The surface covered by the binder on BolA, a DNA-binding transcriptional regulator from Gammaproteobacteria, spanned a helical face, the strands beside it and several nearby loops. It mixed nonpolar side chains with histidines and a scattering of charged groups.

Target sequence: MNIEQIITGKVTAALLPTHLEVINESHMHSVPVNSETHFKVVVVSEAFVGKRPVQRHQMVYGILAEELQGGVHALALHTYSPQEWSGVAPDSPLCRGGSKASH

Starting minibinder, 79 residues: SNEEKAKLVLRILLSLGQFEQGKHEDIYQTHLEDALELVEDNPNASLAEIVEKFFSIIFPDDKSIIAEAIKIAKEIENQ

Every complex described here was modelled, and every binding outcome was predicted from those models rather than measured. Each mutant was made from the current lead, the best design up to that point. The first lead was the starting design, which could not be placed reliably on the target.

The D62L mutant brought no appreciable gain or loss in predicted binding. With either aspartate or leucine at this loop position, the binder had no well-defined place on the target, so there were no contacts to compare. The starting design remained the lead.

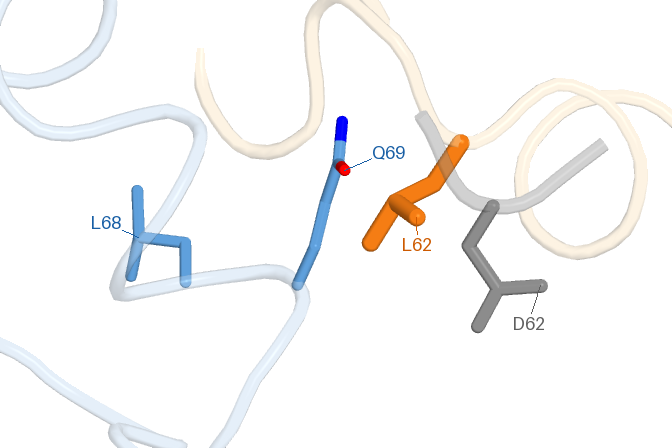
The D62L replacement, with the old side chain in gray, the new one in orange and target Leu68 and Gln69 in blue. Throughout, dashed lines are the polar contacts of just the one model drawn; the text follows the consensus of the predictions, so the two can differ.

After E20H and I57L, the binder was predicted to bind tighter. It now had a credible placement, with Leu57 in its third helix resting against target Val54, Gln58 and Tyr61. Binder His20, in a loop, made no consistent contact. Leucine branches farther from the backbone than isoleucine and may have fitted this helical face better, although neither replacement was tested alone. Both were carried forward.

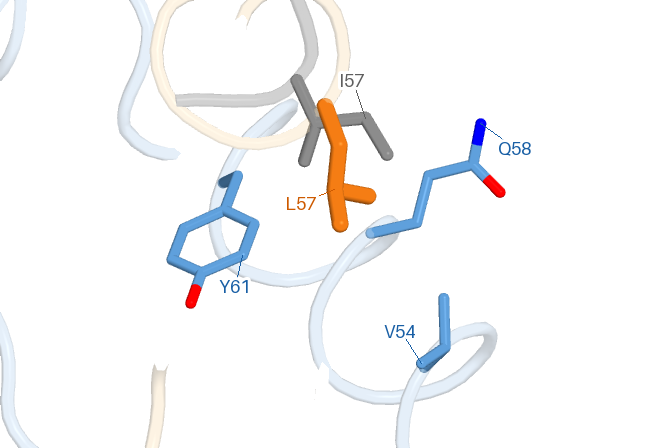
The I57L replacement, shown with target Val54, Gln58 and Tyr61.

Judged against the current lead, E37D with I58P diminished predicted binding. In the lead, Glu37 of the second helix formed a salt bridge with target Arg52 and a hydrogen bond to the backbone of Val54, while binder Ile58 lay against target Tyr61. The mutant could not be placed with confidence. The shorter aspartate may have lacked the reach, or proline may have distorted the third helix.

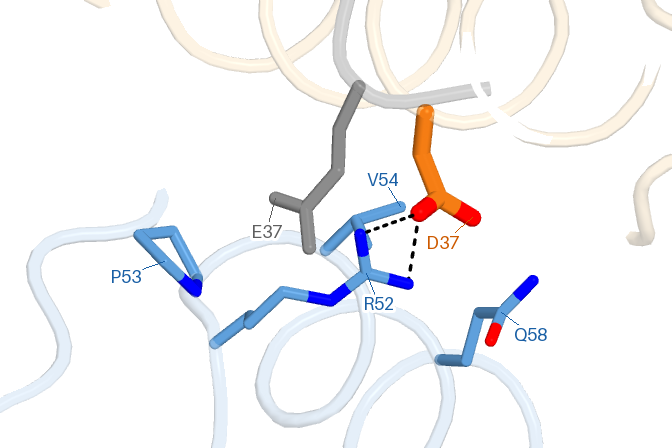
The E37D replacement, shown with target Arg52, Pro53, Val54 and Gln58.

E37Y with L57F rendered the binder less potent in modelled binding, and its position became uncertain. Tyrosine could not supply the charge that binder Glu37 had offered target Arg52. Phenylalanine added bulk where binder Leu57 had fitted among target Val54, Gln58 and Tyr61. Either change could have accounted for the decline.

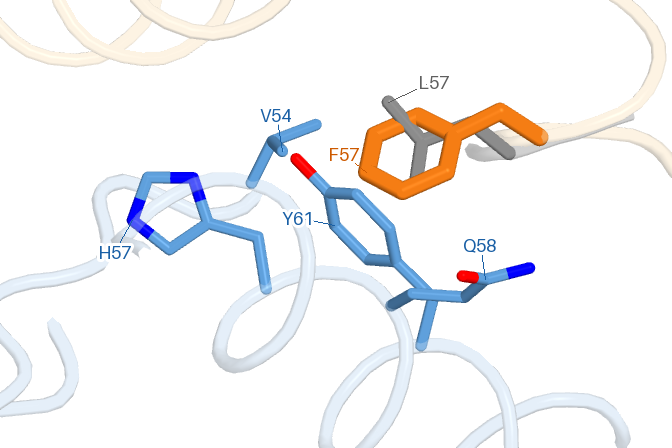
The L57F replacement, shown with target Val54, His57, Gln58 and Tyr61.

The mutant carrying Q18L and D62N was a keeper, predicted to bind far better. Binder Leu18 retained the backbone hydrogen bond to target His38 and added packing against His73. In another binder loop, Asn62 settled against target Gln69, which aspartate had only grazed. Binder Lys23 also gained contact with target Met28, and binder Asp34 and Pro60 with target Tyr61, though binder Asp26 lost its hydrogen bond to target His78. Added nonpolar surface and the removal of a charge may together have improved the seating. This became the current lead.

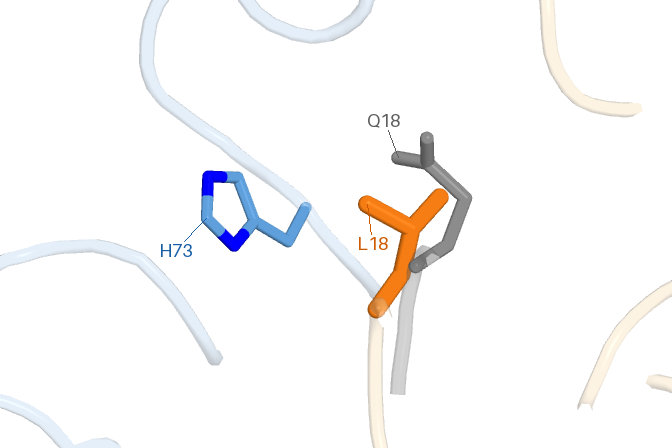
The Q18L replacement, shown with target His73.

After D61R, the binder was expected to bind far more loosely. Arg61 kept the loop's backbone hydrogen bond to target Gln69 and added packing against Ala65 and Gln69. Elsewhere, however, binder Lys23 lost its packing with target Met28, as did binder His31 and Pro60 with target Tyr61. In this lead, the local gain seemed to come at the expense of the wider fit.

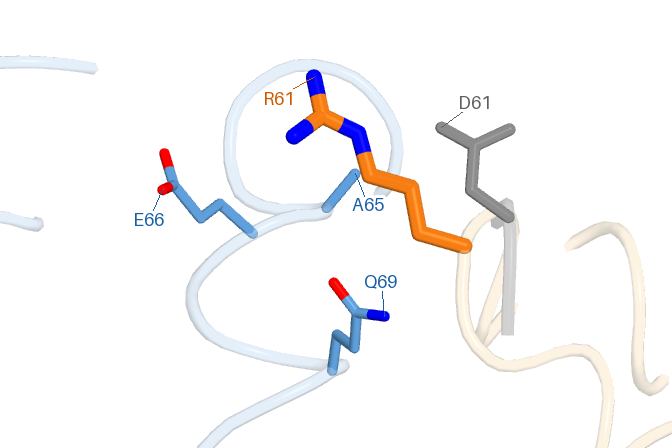
The D61R replacement, shown with target Ala65, Glu66 and Gln69.

Relative to the current lead, H20L with F59I sharply diminished predicted binding and left no dependable placement. Binder His20 had only brushed target His29, whereas binder Phe59 had packed from its loop against target Leu68. Loss of the aromatic ring was a plausible cause, but could not be separated from the change at position 20.

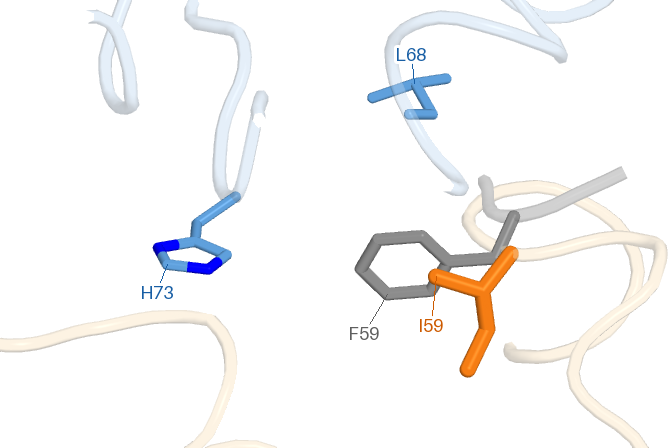
The F59I replacement, shown with target Leu68 and His73.

K23H with I58R made the binder much less potent in predicted binding. Binder Lys23 had lain against target Met28 and hydrogen-bonded to Ser30, and binder Ile58 had met target Tyr61. The mutant had no clear binding position. Histidine may have been a poor substitute for the flexible lysine, or a long, charged arginine may have disrupted the nonpolar contact.

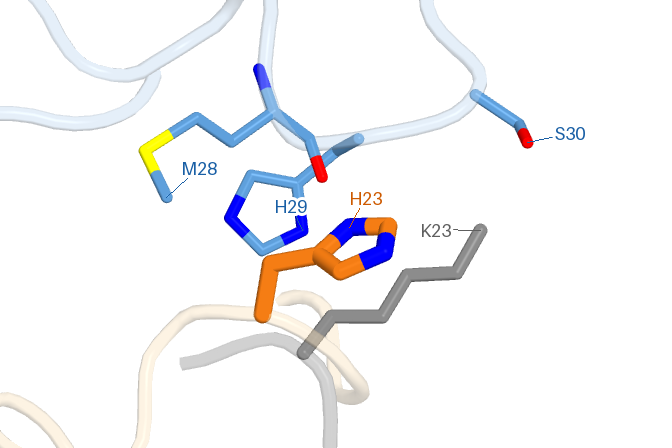
The K23H replacement, shown with target Met28, His29 and Ser30.

The P60G mutant was dropped, with far worse computed binding. Binder Pro60 had rested on target Tyr61 and Ala65, while glycine made no lasting contact. Binder His31 and Asp34 also lost their packing with target Tyr61, and binder Phe59 with target Leu68. The proline ring probably both provided a contact surface and held the loop in a useful shape.

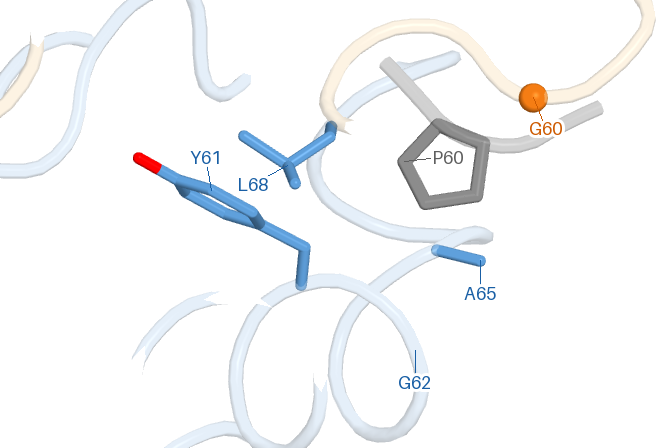
The P60G replacement, shown with target Tyr61, Gly62, Ala65 and Leu68.

After H24R, predicted binding was much looser, and the binder could no longer be positioned reliably. Its loop residue His24 had nestled against target Met28 and His29. Because this replacement was made alone, it suggested that a compact ring suited the site better than a long, positively charged side chain.

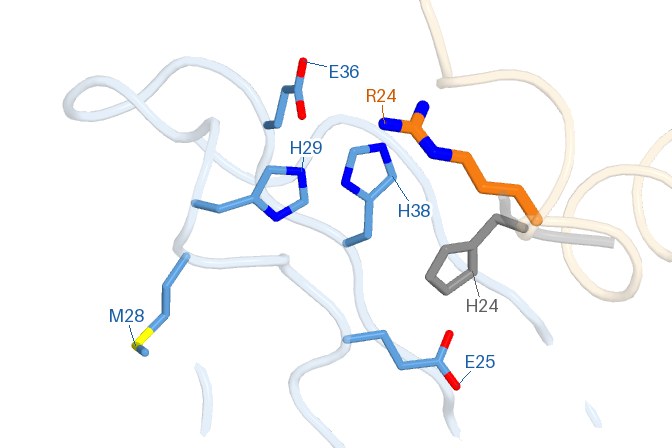
The H24R replacement, shown with target Glu25, Met28, His29, Glu36 and His38.

Compared with the current lead, L18P with N62Y greatly reduced modelled binding. Binder Leu18 had touched target His73 and made a backbone hydrogen bond to His38, while binder Asn62 had met target Gln69. No convincing arrangement remained. Proline restricts the backbone and lacks an amide hydrogen, which may have upset that bond, and tyrosine may have been too large beside Gln69.

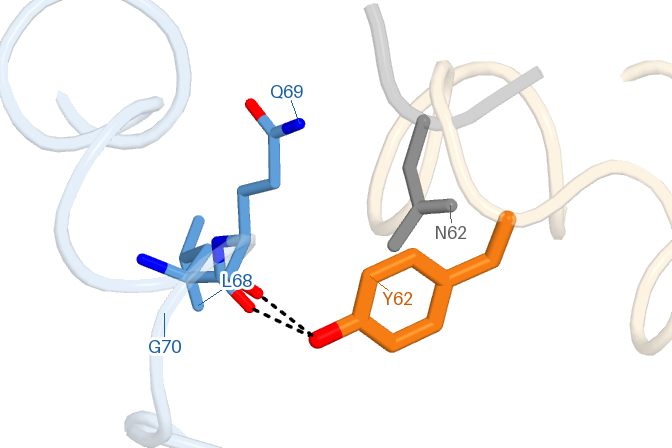
The N62Y replacement, shown with target Leu68, Gln69 and Gly70.

I58V rendered the binder more potent in predicted binding and was carried forward. Valine packed against target Tyr61 as isoleucine had, and binder Asp61 lost its backbone hydrogen bond to target Gln69. These contacts did not explain the gain, though a smaller nonpolar side chain may have let the third helix sit more comfortably.

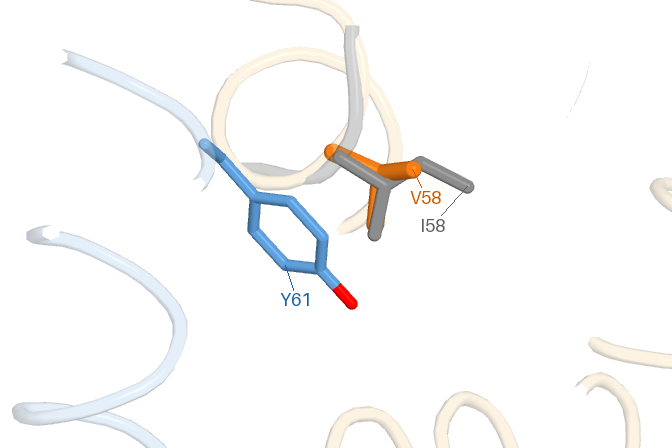
The I58V replacement, shown with target Tyr61.

The D34V mutant was discarded, as it was predicted to bind far worse. Binder Asp34, in the second helix, had packed against target Val54 and Tyr61 and hydrogen-bonded to His57 and Tyr61. With valine, the binder lacked a settled position. A valine side chain cannot form hydrogen bonds, so the result pointed to a need for a polar partner at this partly nonpolar site.

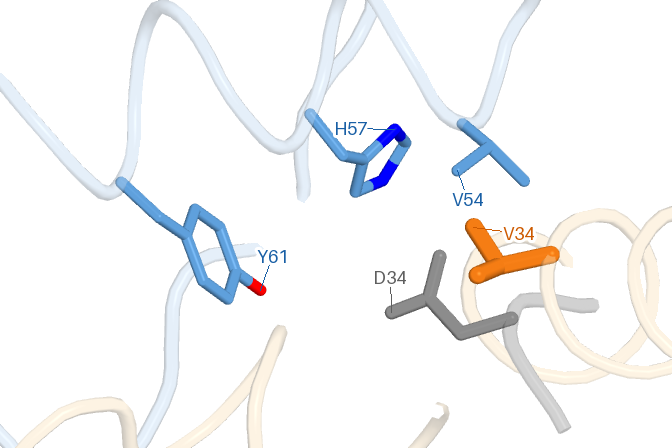
The D34V replacement, shown with target Val54, His57 and Tyr61.

After K23E and F59Y, the binder was expected to bind tighter. In the lead carrying Val58, Lys23 only skimmed target Met28, and binder Phe59 only skimmed target Leu68 and His73. The new Glu23 packed against target Met28 and His29. The new Tyr59 packed against target Leu68 and hydrogen-bonded to the backbone of His73, plausibly through its added hydroxyl. Binder His24 also gained a hydrogen bond to the backbone of target Glu25. Both loops appeared better engaged, and the pair entered the lead together.

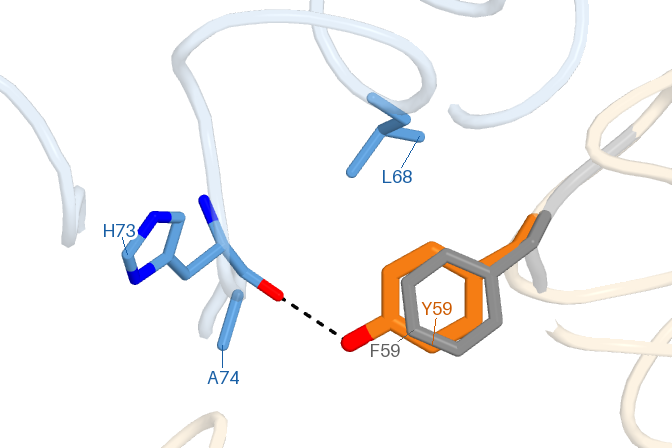
The F59Y replacement, shown with target Leu68, His73 and Ala74.

Judged against this new lead, L14I with D61R diminished predicted binding. Position 14, in the binder's first helix, made no persistent target contact with either side chain. Arg61 packed against target Ala65 and Gln69 and made a backbone hydrogen bond to Gln69, where aspartate had hardly touched. Binder Asp34 gained packing with target His57, but binder Pro60 again lost target Tyr61.

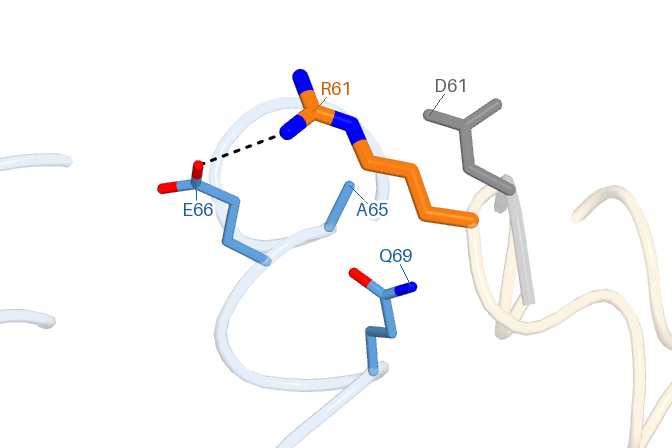
The D61R replacement of the L14I/D61R mutant, with target Ala65, Glu66 and Gln69.

E3L with D61R left the binder about as potent in modelled binding, and the lead stood. Position 3, also in the first helix, had no regular contact before or after. Arg61 made the same contacts as in the preceding mutant, and binder Pro60 once more lost target Tyr61. That loss alone therefore could not explain why the other Arg61 mutants had fared worse.

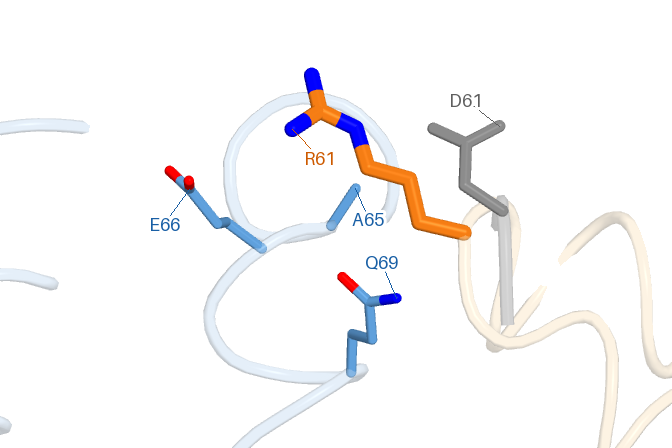
The D61R replacement of the E3L/D61R mutant, with target Ala65, Glu66 and Gln69.

The mutant with E33G and D61R showed no real predicted gain or loss and was not kept. Binder Glu33, in the second helix, had leaned on target Pro53, whereas glycine only grazed Val54. Arg61 again engaged target Ala65 and Gln69. Binder Asp34 exchanged packing with target Val54 and Tyr61 for His57, and binder His24 lost target Met28. The gains and losses may have roughly cancelled.

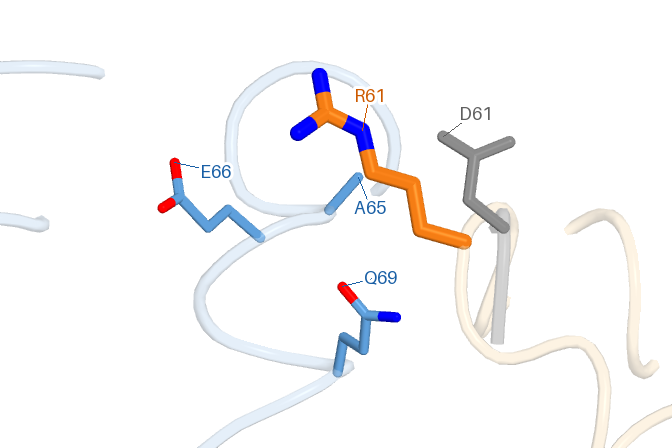
The D61R replacement of the E33G/D61R mutant, with target Ala65, Glu66 and Gln69.

After E33G and I70V, the binder was predicted to bind much as before, so the lead was unchanged. Gly33 again gave up the contact with target Pro53, and binder Asp34 lost its packing with target Val54. Position 70, in the binder's fourth helix, made no sustained contact in either form. The two Gly33 mutants suggested that touching Pro53 mattered little.

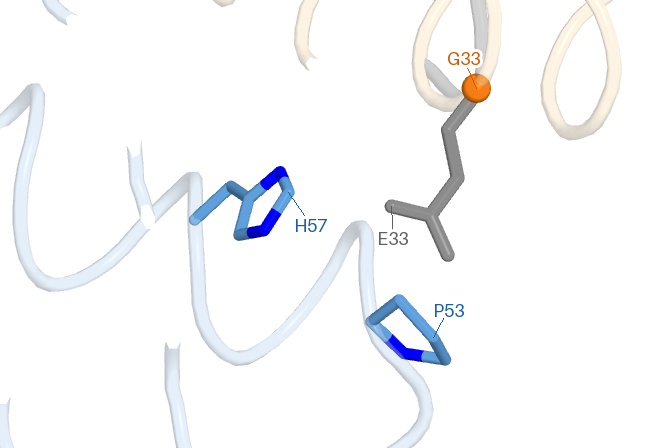
The E33G replacement, shown with target Pro53 and His57.

Set against the current lead, F19L with D41L greatly diminished predicted binding. Binder Phe19 had packed from its loop against target Ala74, and binder Asp41 had formed a salt bridge from the second helix to target Arg52. Neither leucine held a contact. Binder Leu18 also lost its backbone hydrogen bond to target His38, and binder His24 its bond to target Glu25 and its packing with His38. Separate anchors seemed to have been lost together, leaving the share of each unknown.

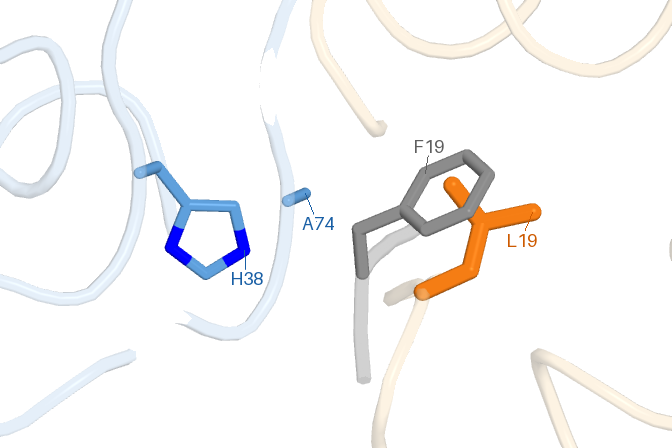
The F19L replacement, shown with target His38 and Ala74.

The best design overall carried Q18L, E20H, K23E, I57L, I58V, F59Y and D62N. It had a confidently modelled interface and was predicted to bind far better than the start.

Final sequence: SNEEKAKLVLRILLSLGLFHQGEHEDIYQTHLEDALELVEDNPNASLAEIVEKFFSLVYPDNKSIIAEAIKIAKEIENQ

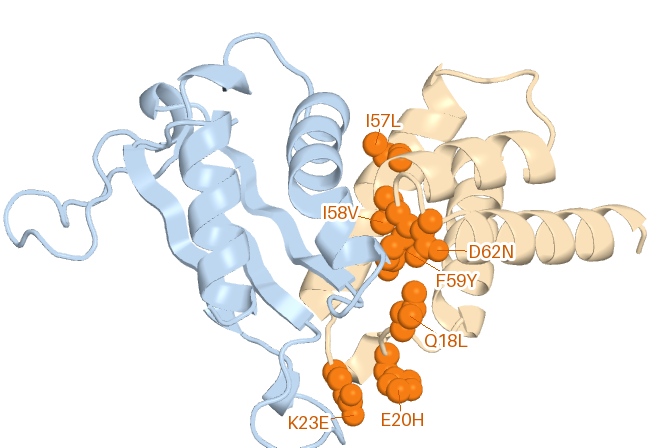
The whole final complex, with the target in pale blue, the binder in pale orange and the side chains that differ from the start as orange spheres.

The predictions favored a binder that surrounded target Tyr61, using His31, a hydrogen-bonding Asp34, modest nonpolar side chains at Leu57 and Val58, and a rigid Pro60. Acidic residues at binder positions 37 and 41 paired with target Arg52. Along the target's strands, binder Asp26, Ile27 and Thr30 supplied a salt bridge to Lys40, nonpolar packing and a hydrogen bond to the backbone of Leu77, respectively, though none was varied.

In the binder's loops, the models preferred a compact His24, a nonpolar Leu18, an aromatic Phe19, a flexible acidic Glu23, a small neutral Asn62, and a Tyr59 able both to pack and to hydrogen-bond. Apart from His24, those preferences rested on paired replacements. The clearest predicted changes to avoid were glycine at 60, arginine at 24 and valine at 34. Proline at 18 or 58, arginine at 58 and altered acids at 37 or 41 were also disfavored, though only in pairs. Arginine at 61 added local contacts every time, yet no mutant carrying it improved predicted binding.